Minibinder design against a heterokaryon incompatibility domain-containing protein

The target was a heterokaryon incompatibility domain-containing protein from leotiomyceta.

Target sequence: MRLLQHLPNGSFKLISFADDAVPPYAILSHTWIDGEEVMYNELVAGIRMDKAGYEKIGFCAERAALDVLEYFWVDTCCIDKSDGQELITAINSMFRWYQRANTCYVYLSDVSVPDNVVDAQAFR

Starting minibinder sequence: RKIHITILDEDGEEYRYRLDDDDGLPDAEIHERAFNVLQEAALEVVQQTPDLEKKSRLFKQLKSVFKKIMTSEDVNIHFDLKTGTITVN

The predicted pose of the binder on its target:
């Protein structure tokens, strides 16, 4: 499972974890906006920070920090969707990734205003 | 909480799943059973196609459906395996 970490310099790092070594993390639930989501390769290259989806990543990082969670998951960045095997793995694993998360943040199309945090224990 | 799932297979046969809390099941178990049905059906579609765009659309639909299941009291899901289309009410 690949997770995002918010670095002290304000950038993000992608880190892969073995299934038995996954740290506590938050997961972002959001609706994609065509052409405005920051994708895996764009995040790795440090480009396209002008996209609206970059604000979603920042929102998730801010909420995770308030909950004392170092790691978080955003599907557009954490899955290389150009890789058919990663898509198959994500389809097989999506429920487990949501169930394992400490909390889930819901990002609606209304940018900038987070909804109520869903209790992570309800997902466990 | 009531989750109804209809799977329409490639031959036009319907398979219906009724998952609700009337049986005393906790929400976590109802969600797990619903996700397992949808995930298993999605794998059948994904394994039949090399098309990355179709796989990506199915992943996006599954994500939307999982969010709906987690946030709604009652949900009706229709999954057409021939088209790879999921509809949620």
């Amino acid at each position: 499972m690949r997770l995002l970490q918010h670095l002290p310099n304000g950038s993000f790092k992608l880190i892969s974890f073995a299934d038995d070594a996954v740290p506590p993390y938050a997961i972002l639930s959001h609706t994609w906006i065509d052409g405005e989501e920051v994708m895996y390769n764009e995040l790795v290259a440090g480009i396209r920070m002008d996209k609206a989806g970059y604000e979603k990543i920042g929102f998730c990082a801010e909420r995770a920090a308030l909950d004392v969670l170092e790691y978080f998951w955003v599907d557009t960045c954490c899955i290389d969707k150009s890789d058919g095997q990663e898509l198959i793995t994500a389809i097989n694993s999506m429920f487990r990734w949501y169930q394992r998360a400490n909390t889930c943040y819901v990002y609606l199309s209304d940018v900038s205003v987070p909804d109520n945090v869903v209790d992570a224990q309800a997902f466990r | 909480r009531k989750i109804h799932i209809t799977i329409l297979d490639e031959d036009g046969e319907e398979y219906r799943y009724r998952l609700d809390d009337d049986d005393g099941l906790p929400d976590a178990e109802i969600h797990e059973r619903a996700f397992n049905v949808l995930q298993e059906a999605a794998l059948e579609v994904v394994q039949q196609t090399p098309d990355l765009e179709k796989k990506s659309r199915l992943f996006k639909q599954l994500k939307s459906v999982f969010k709906k299941i987690m946030t709604s009291e009652d949900v009706n899901i229709h999954f057409d395996l021939k088209t790879g289309t999921i509809t949620v009410n």

All structures and binding effects described here were predicted by computation, and none was measured.

The first mutant changed the binder's alanine 28 to methionine and valine 46 to tyrosine, both in helix 1. Predicted affinity decreased, leaving the starting design as the running best. Ala28 had grazed target Arg124, and Val46 had rested against target Ile88. The mutant could not be placed reliably on the target, so neither change could be singled out as the cause.

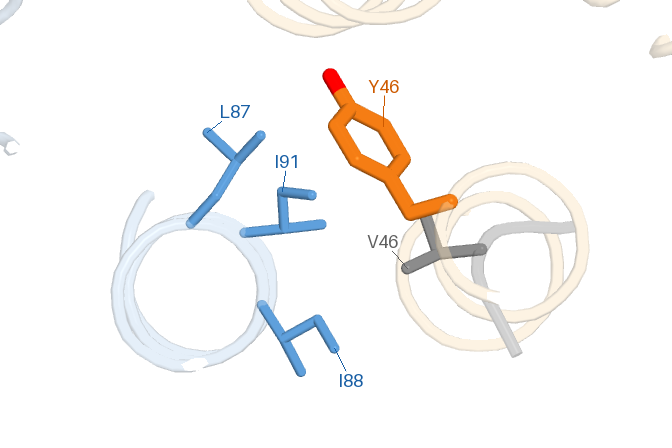
Valine 46 to tyrosine, with the old side chain in gray, the new one in orange, and target Leu87, Ile88 and Ile91 in blue. The close-ups each come from a single predicted structure, whose polar contacts are dashed; the discussion ignores those that don't recur across predictions.

Changing leucine 43 to glutamine in helix 1 increased predicted affinity and gave a new running best. Leucine had lain against target Asn92, which glutamine only brushed. Elsewhere, binder Phe35, Leu38 and Lys55 gained contacts with target Gln99, Phe95 and Ile88, respectively, while binder Glu32 left target Phe95 and binder Leu62 left target Ile91. A polar group may have suited the asparagine's surroundings, though the wider repacking could also have mattered.

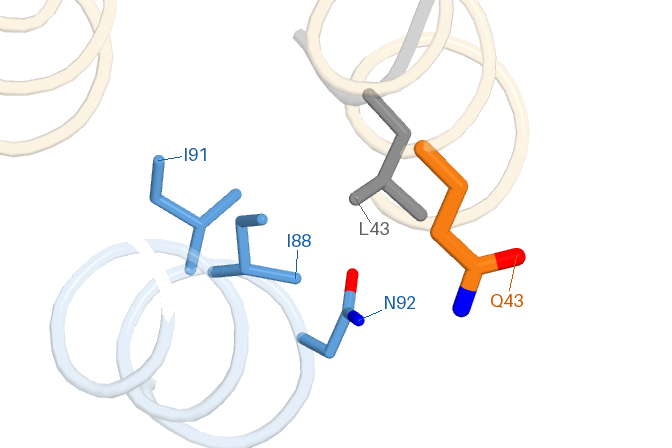
Leucine 43 to glutamine, beside target Ile88, Ile91 and Asn92.

In helix 2, lysine 63 to arginine decreased predicted affinity and was dropped. Arginine kept the salt bridge to target Asp75 and the contact with Met94, adding packing against target His30 and Trp32 and a hydrogen bond to the His30 backbone. However, contacts shifted elsewhere, with binder Leu38 losing target Phe95 and binder Lys55 losing target Leu87. Accommodating the bulkier side chain may have cost more than it gained.

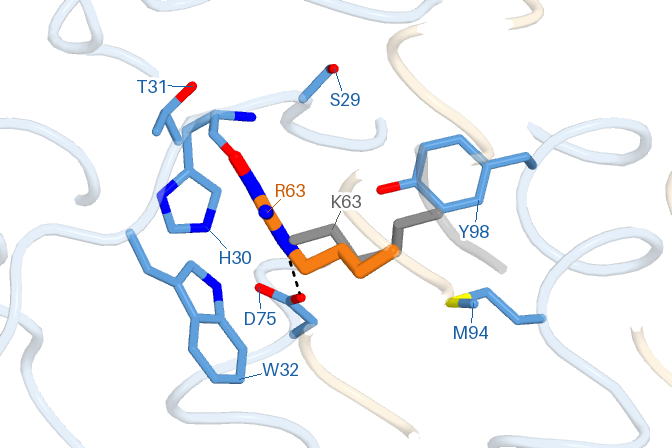
Lysine 63 to arginine, among target His30, Trp32, Asp75 and Met94.

With lysine 55 changed to leucine in helix 2, predicted affinity increased, and the mutant became the running best. Lysine had touched target Leu87 and Ile88; leucine also reached Gly84 and Ile91. Binder Gln39 gained a hydrogen bond to the backbone of target Ile91. A branched hydrocarbon probably suited this nonpolar face of the target helix better than a charged side chain.

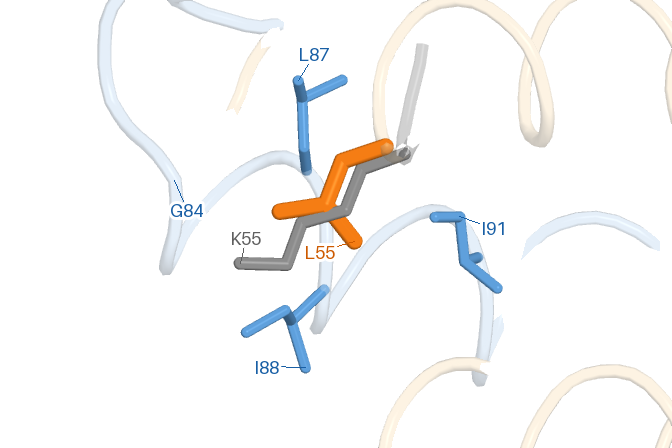
Lysine 55 to leucine, facing target Gly84, Leu87, Ile88 and Ile91.

The next mutant changed leucine 38 to glutamate in helix 1. Predicted affinity decreased sharply, so leucine stayed. Leu38 had leaned on target Phe95, whereas glutamate found no stable partner. Binder Phe35 also lost target Gln99, and binder Leu62 lost target Met94. The likely penalty came from placing a charge, which needs water or a polar partner, in hydrophobic surroundings.

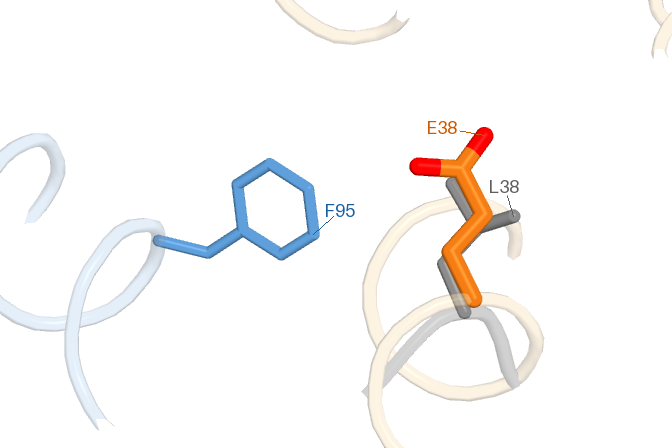
Leucine 38 to glutamate, near target Phe95.

Changing leucine 62 to tyrosine in helix 2 decreased predicted affinity, and the running best stood. Leucine had contacted target Ile91, Met94 and Phe95, but tyrosine retained only Met94. Binder Leu38 lost target Phe95, and binder Gln39 lost its hydrogen bond to target Ile91. The rigid ring was plausibly too large for this space.

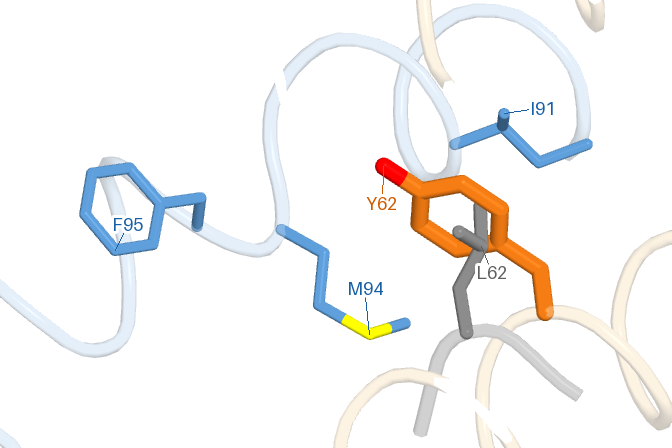
Leucine 62 to tyrosine, with target Ile91, Met94 and Phe95.

Lysine 67 to histidine and methionine 70 to leucine came together in helix 2. Predicted affinity increased, and both were carried forward. Where lysine had only skimmed target Ser29 and Thr31, histidine hydrogen-bonded to both and to the His30 backbone. Position 70 traded packing against target Phe123 for light contact with Ser29, Tyr98 and Cys104. Binder Glu32 also gained target Phe95, Gln99 and Phe123, while some contacts lapsed, including that of binder Leu38 with Phe95. The new hydrogen bonds offered a plausible explanation, but neither change was tested alone.

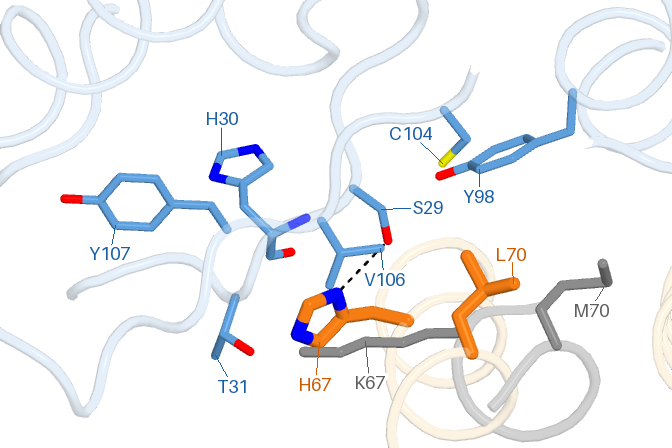
Lysine 67 to histidine and methionine 70 to leucine, with target Ser29, His30, Thr31, Tyr98 and Cys104.

Asparagine 36 to aspartate in helix 1, paired with phenylalanine 59 to tyrosine in helix 2, left predicted affinity about the same. Neither was kept. Position 36 still touched target Phe95. Tyr59 occupied the same target pocket as phenylalanine, lined by Trp32, Asp75, Ile79, Lys81, Leu87, Ala90, Ile91 and Met94, and added a hydrogen bond to Asp75. That bond may merely have repaid the cost of taking a hydroxyl out of water.

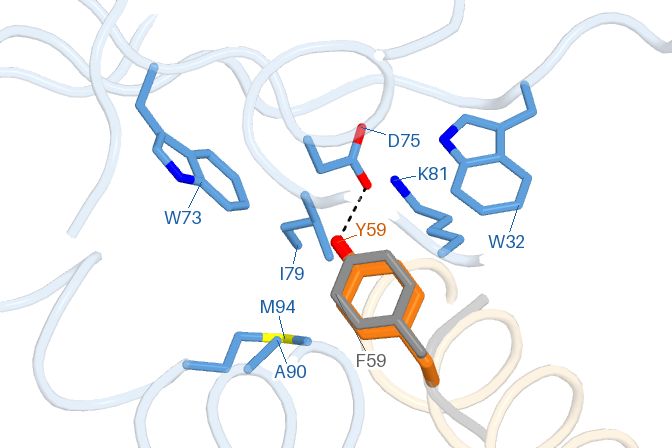
Phenylalanine 59 to tyrosine, among target Trp32, Trp73, Asp75, Ile79 and Met94.

Another helix 2 mutant changed leucine 55 to lysine and leucine 62 to glutamine. Predicted affinity held roughly steady, and both leucines stayed. Lys55 lost target Gly84 but kept Leu87 and Ile88. Gln62 preserved packing against target Ile91 and Met94 and hydrogen-bonded to the Ile91 backbone. Since leucine had earlier been favored at 55, the changes may have offset each other, though this was not tested.

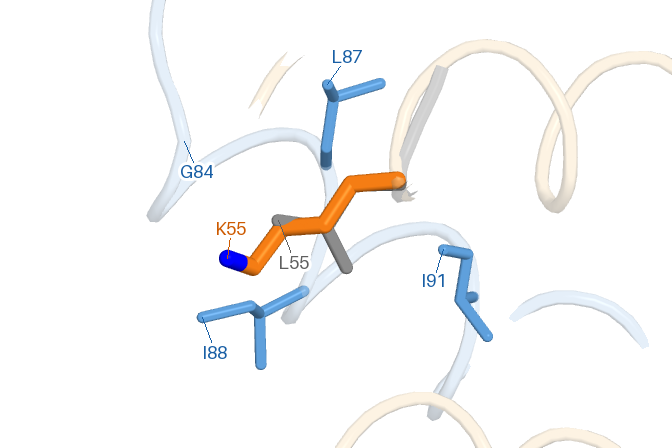
Leucine 55 to lysine, beside target Gly84, Leu87, Ile88 and Ile91.

Asparagine 36 to glutamate in helix 1 made no appreciable difference to predicted affinity and was not retained. Both side chains lay against target Phe95, as aspartate had, suggesting that this contact tolerated modest differences in length and charge.

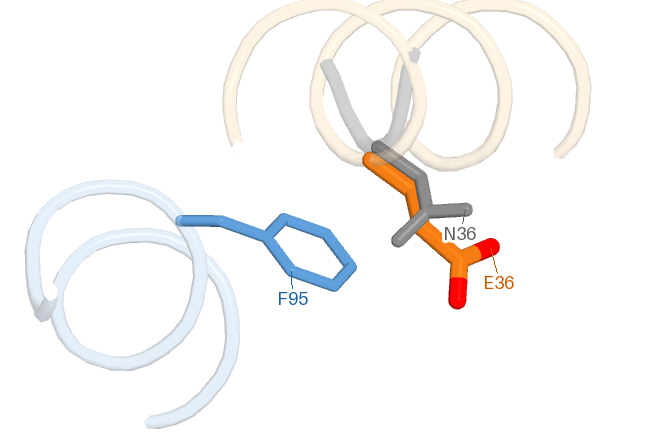
Asparagine 36 to glutamate, next to target Phe95.

After glutamate 32 was changed to glutamine in helix 1, predicted affinity was essentially unchanged, and glutamate stayed. Glutamine remained against target Phe95 and Phe123 but lost the hydrogen bond to Gln99. Neither that bond nor the negative charge appeared essential.

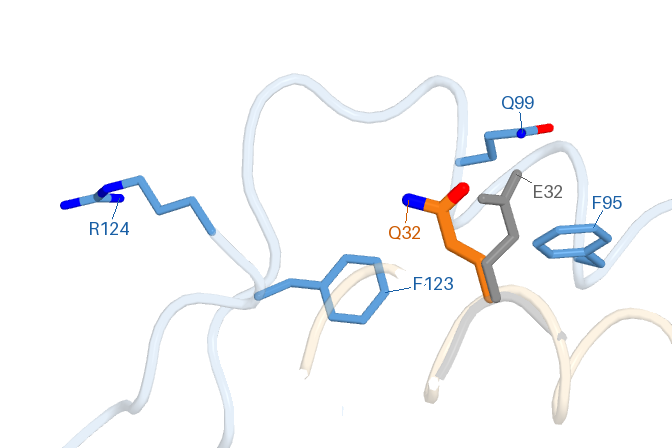
Glutamate 32 to glutamine, with target Phe95, Gln99, Phe123 and Arg124.

Histidine 67 to tryptophan in helix 2 left predicted affinity level, so the running best kept histidine. Tryptophan gave up the hydrogen bonds to target Ser29, Thr31 and His30, but lay against those residues and bonded to the backbone of target Tyr107. The two rings, each able to donate a hydrogen bond, seemed to serve comparably through different partners.

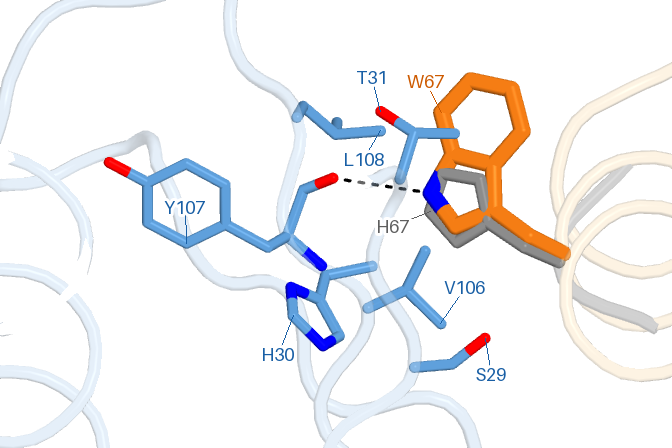
Histidine 67 to tryptophan, near target Ser29, His30, Thr31 and Tyr107.

Phenylalanine 35 to glutamate in helix 1 was combined with lysine 60 to glutamate in helix 2. Predicted affinity decreased, and both were discarded. Glu35 kept target Phe95 and hydrogen-bonded to Gln99, but lost Tyr98 and Phe123. Glu60 exchanged a salt bridge with target Asp34 for one with Lys81 and sat near the negatively charged Asp75. Binder Glu32 also lost its target contacts. Lost aromatic packing, charge repulsion or both could have been responsible.

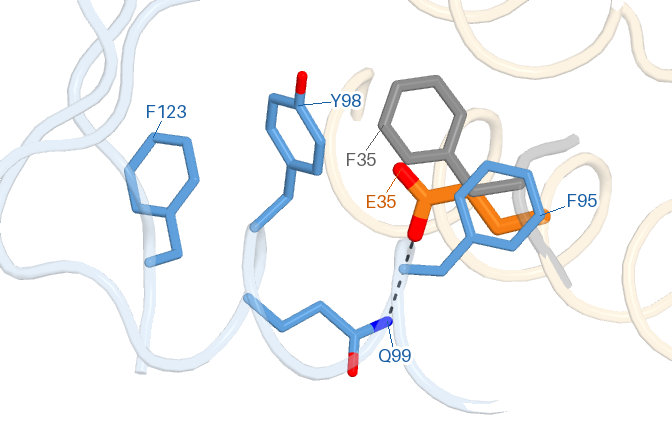
Phenylalanine 35 to glutamate, among target Phe95, Tyr98, Gln99 and Phe123.

Changing glutamate 32 to phenylalanine in helix 1 gave much the same predicted affinity, and the change was not kept. The ring touched target Phe95, Gln99 and Phe123, replacing the hydrogen bond to Gln99 with packing. With acidic, amide and aromatic side chains faring alike, this position appeared permissive.

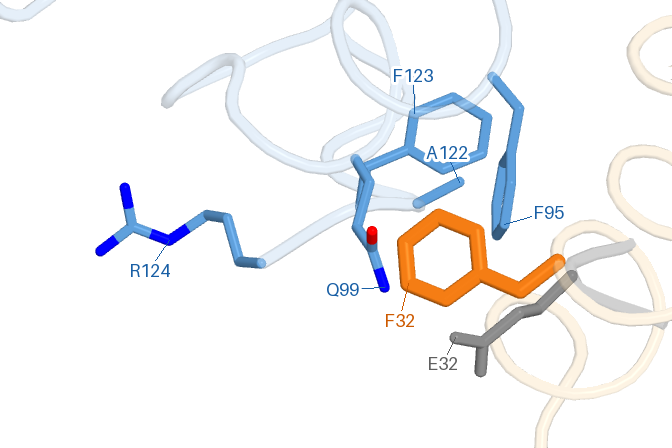
Glutamate 32 to phenylalanine, beside target Phe95, Gln99 and Phe123.

The following mutant changed glutamine 39 to aspartate in helix 1 and lysine 63 to serine in helix 2. Predicted affinity increased, making it the running best. Asp39 kept packing against target Phe95 but lost glutamine's hydrogen bonds to the backbone of Ile91, Asn92, Met94 and Phe95. Ser63 replaced the salt bridge to target Asp75 with a hydrogen bond, kept Met94, and lost His30 and Trp32. Binder Phe59 newly reached target Trp73, and binder His67 settled against target Thr31. Shorter side chains may have allowed a closer fit, but the contacts did not clearly explain the gain, and neither change was isolated.

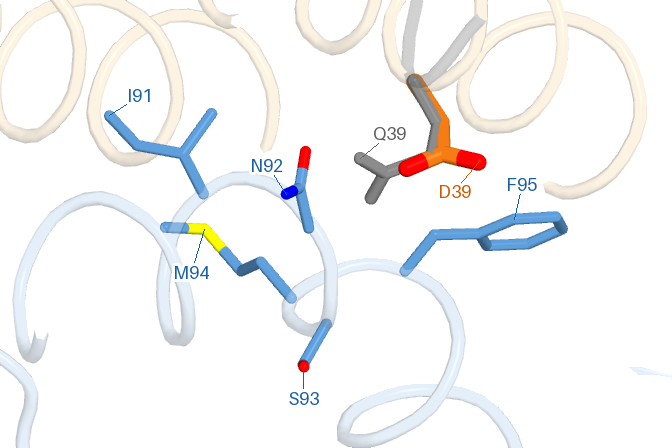
Glutamine 39 to aspartate, along target Ile91, Asn92, Met94 and Phe95.

Histidine 31 to lysine in helix 1 had no clear effect on predicted affinity, and histidine remained. Either residue rested against target Phe123, so lysine's hydrocarbon stem could apparently stand in for the ring.

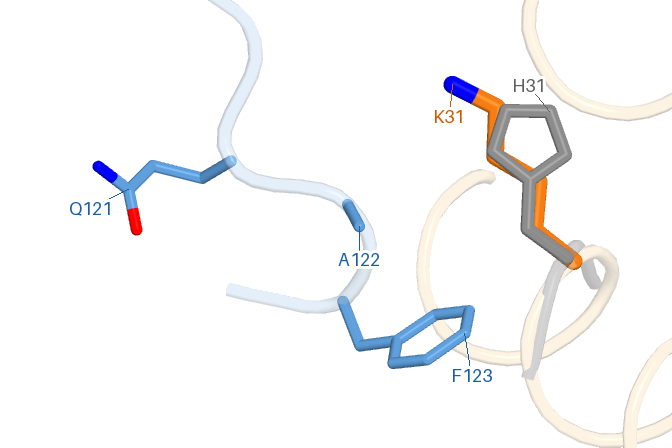
Histidine 31 to lysine, near target Gln121, Ala122 and Phe123.

When histidine 31 was changed to glutamine and aspartate 39 to serine, both in helix 1, predicted affinity stayed about the same. Neither was carried forward. Gln31 only grazed target Phe123, while Ser39 maintained the contact with target Phe95. This suggested that neither close packing at 31 nor a charge at 39 was required.

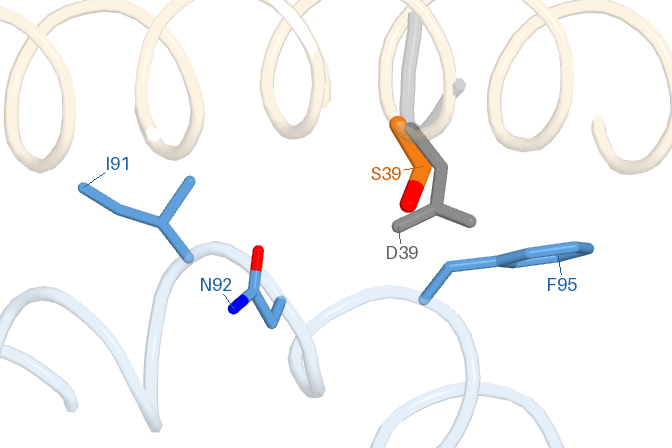
Aspartate 39 to serine, with target Ile91, Asn92 and Phe95.

Glutamine 43 to tyrosine in helix 1 left predicted affinity effectively unchanged, and glutamine stayed. Both contacted target Asn92, and binder Phe66 gained a contact with target Phe95. Unlike the original leucine, both carry a polar tip, which may have mattered more than size.

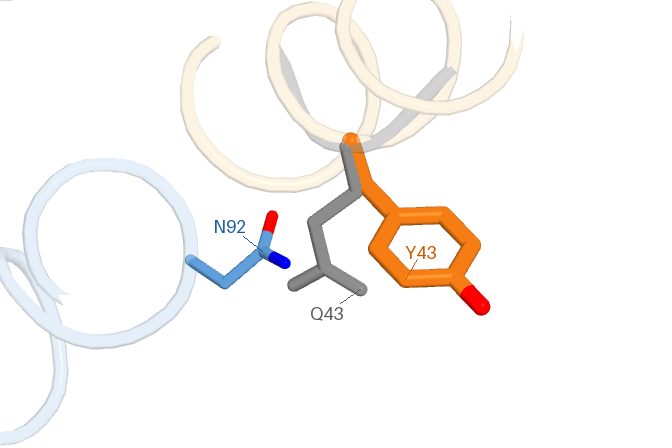
Glutamine 43 to tyrosine, beside target Asn92.

The best design overall carried glutamine 39 to aspartate, leucine 43 to glutamine, lysine 55 to leucine, lysine 63 to serine, lysine 67 to histidine and methionine 70 to leucine. Its predicted affinity was far higher than that of the starting design, and its interface was modelled with confidence.

Final minibinder sequence: RKIHITILDEDGEEYRYRLDDDDGLPDAEIHERAFNVLDEAAQEVVQQTPDLEKLSRLFKQLSSVFHKILTSEDVNIHFDLKTGTITVN

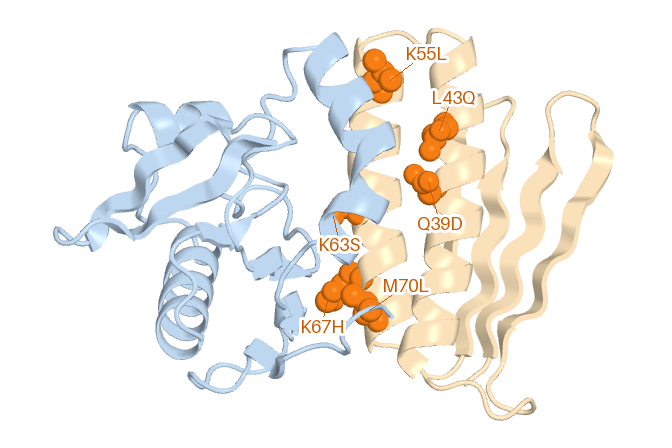
The final complex, with the target in pale blue, the binder in pale orange, and side chains that differ from the start as orange spheres.

The predictions favored a hydrophobic binder face along the target helix bearing Leu87, Ile88, Ile91, Met94 and Phe95. Binder Phe59 filled the pocket between that helix and target Trp32, supported by binder Val46, Leu55, Leu58, Leu62 and Phe66. Binder Phe35 met the target's aromatic cluster of Phe95, Tyr98 and Phe123. Leucine was strongly preferred to glutamate at binder position 38, even though it made no steady target contact in the final model.

Around this core, the predictions favored a hydrogen-bonding ring at binder position 67, facing target Ser29 to Thr31, and small polar residues at 39 and 63, although these gains came from paired changes. A polar tip suited position 43, and binder Lys60 complemented target Asp34. Binder positions 31, 32 and 36 tolerated the substitutions tried without improving.

The predictions argued against an acid at binder position 38 and against the added bulk of tyrosine at 62 or arginine at 63. They also disfavored glutamates at 35 and 60 together, and methionine at 28 with tyrosine at 46. Extra hydrogen bonds did not reliably increase predicted affinity; side chains whose size and polarity matched their surroundings appeared to matter more.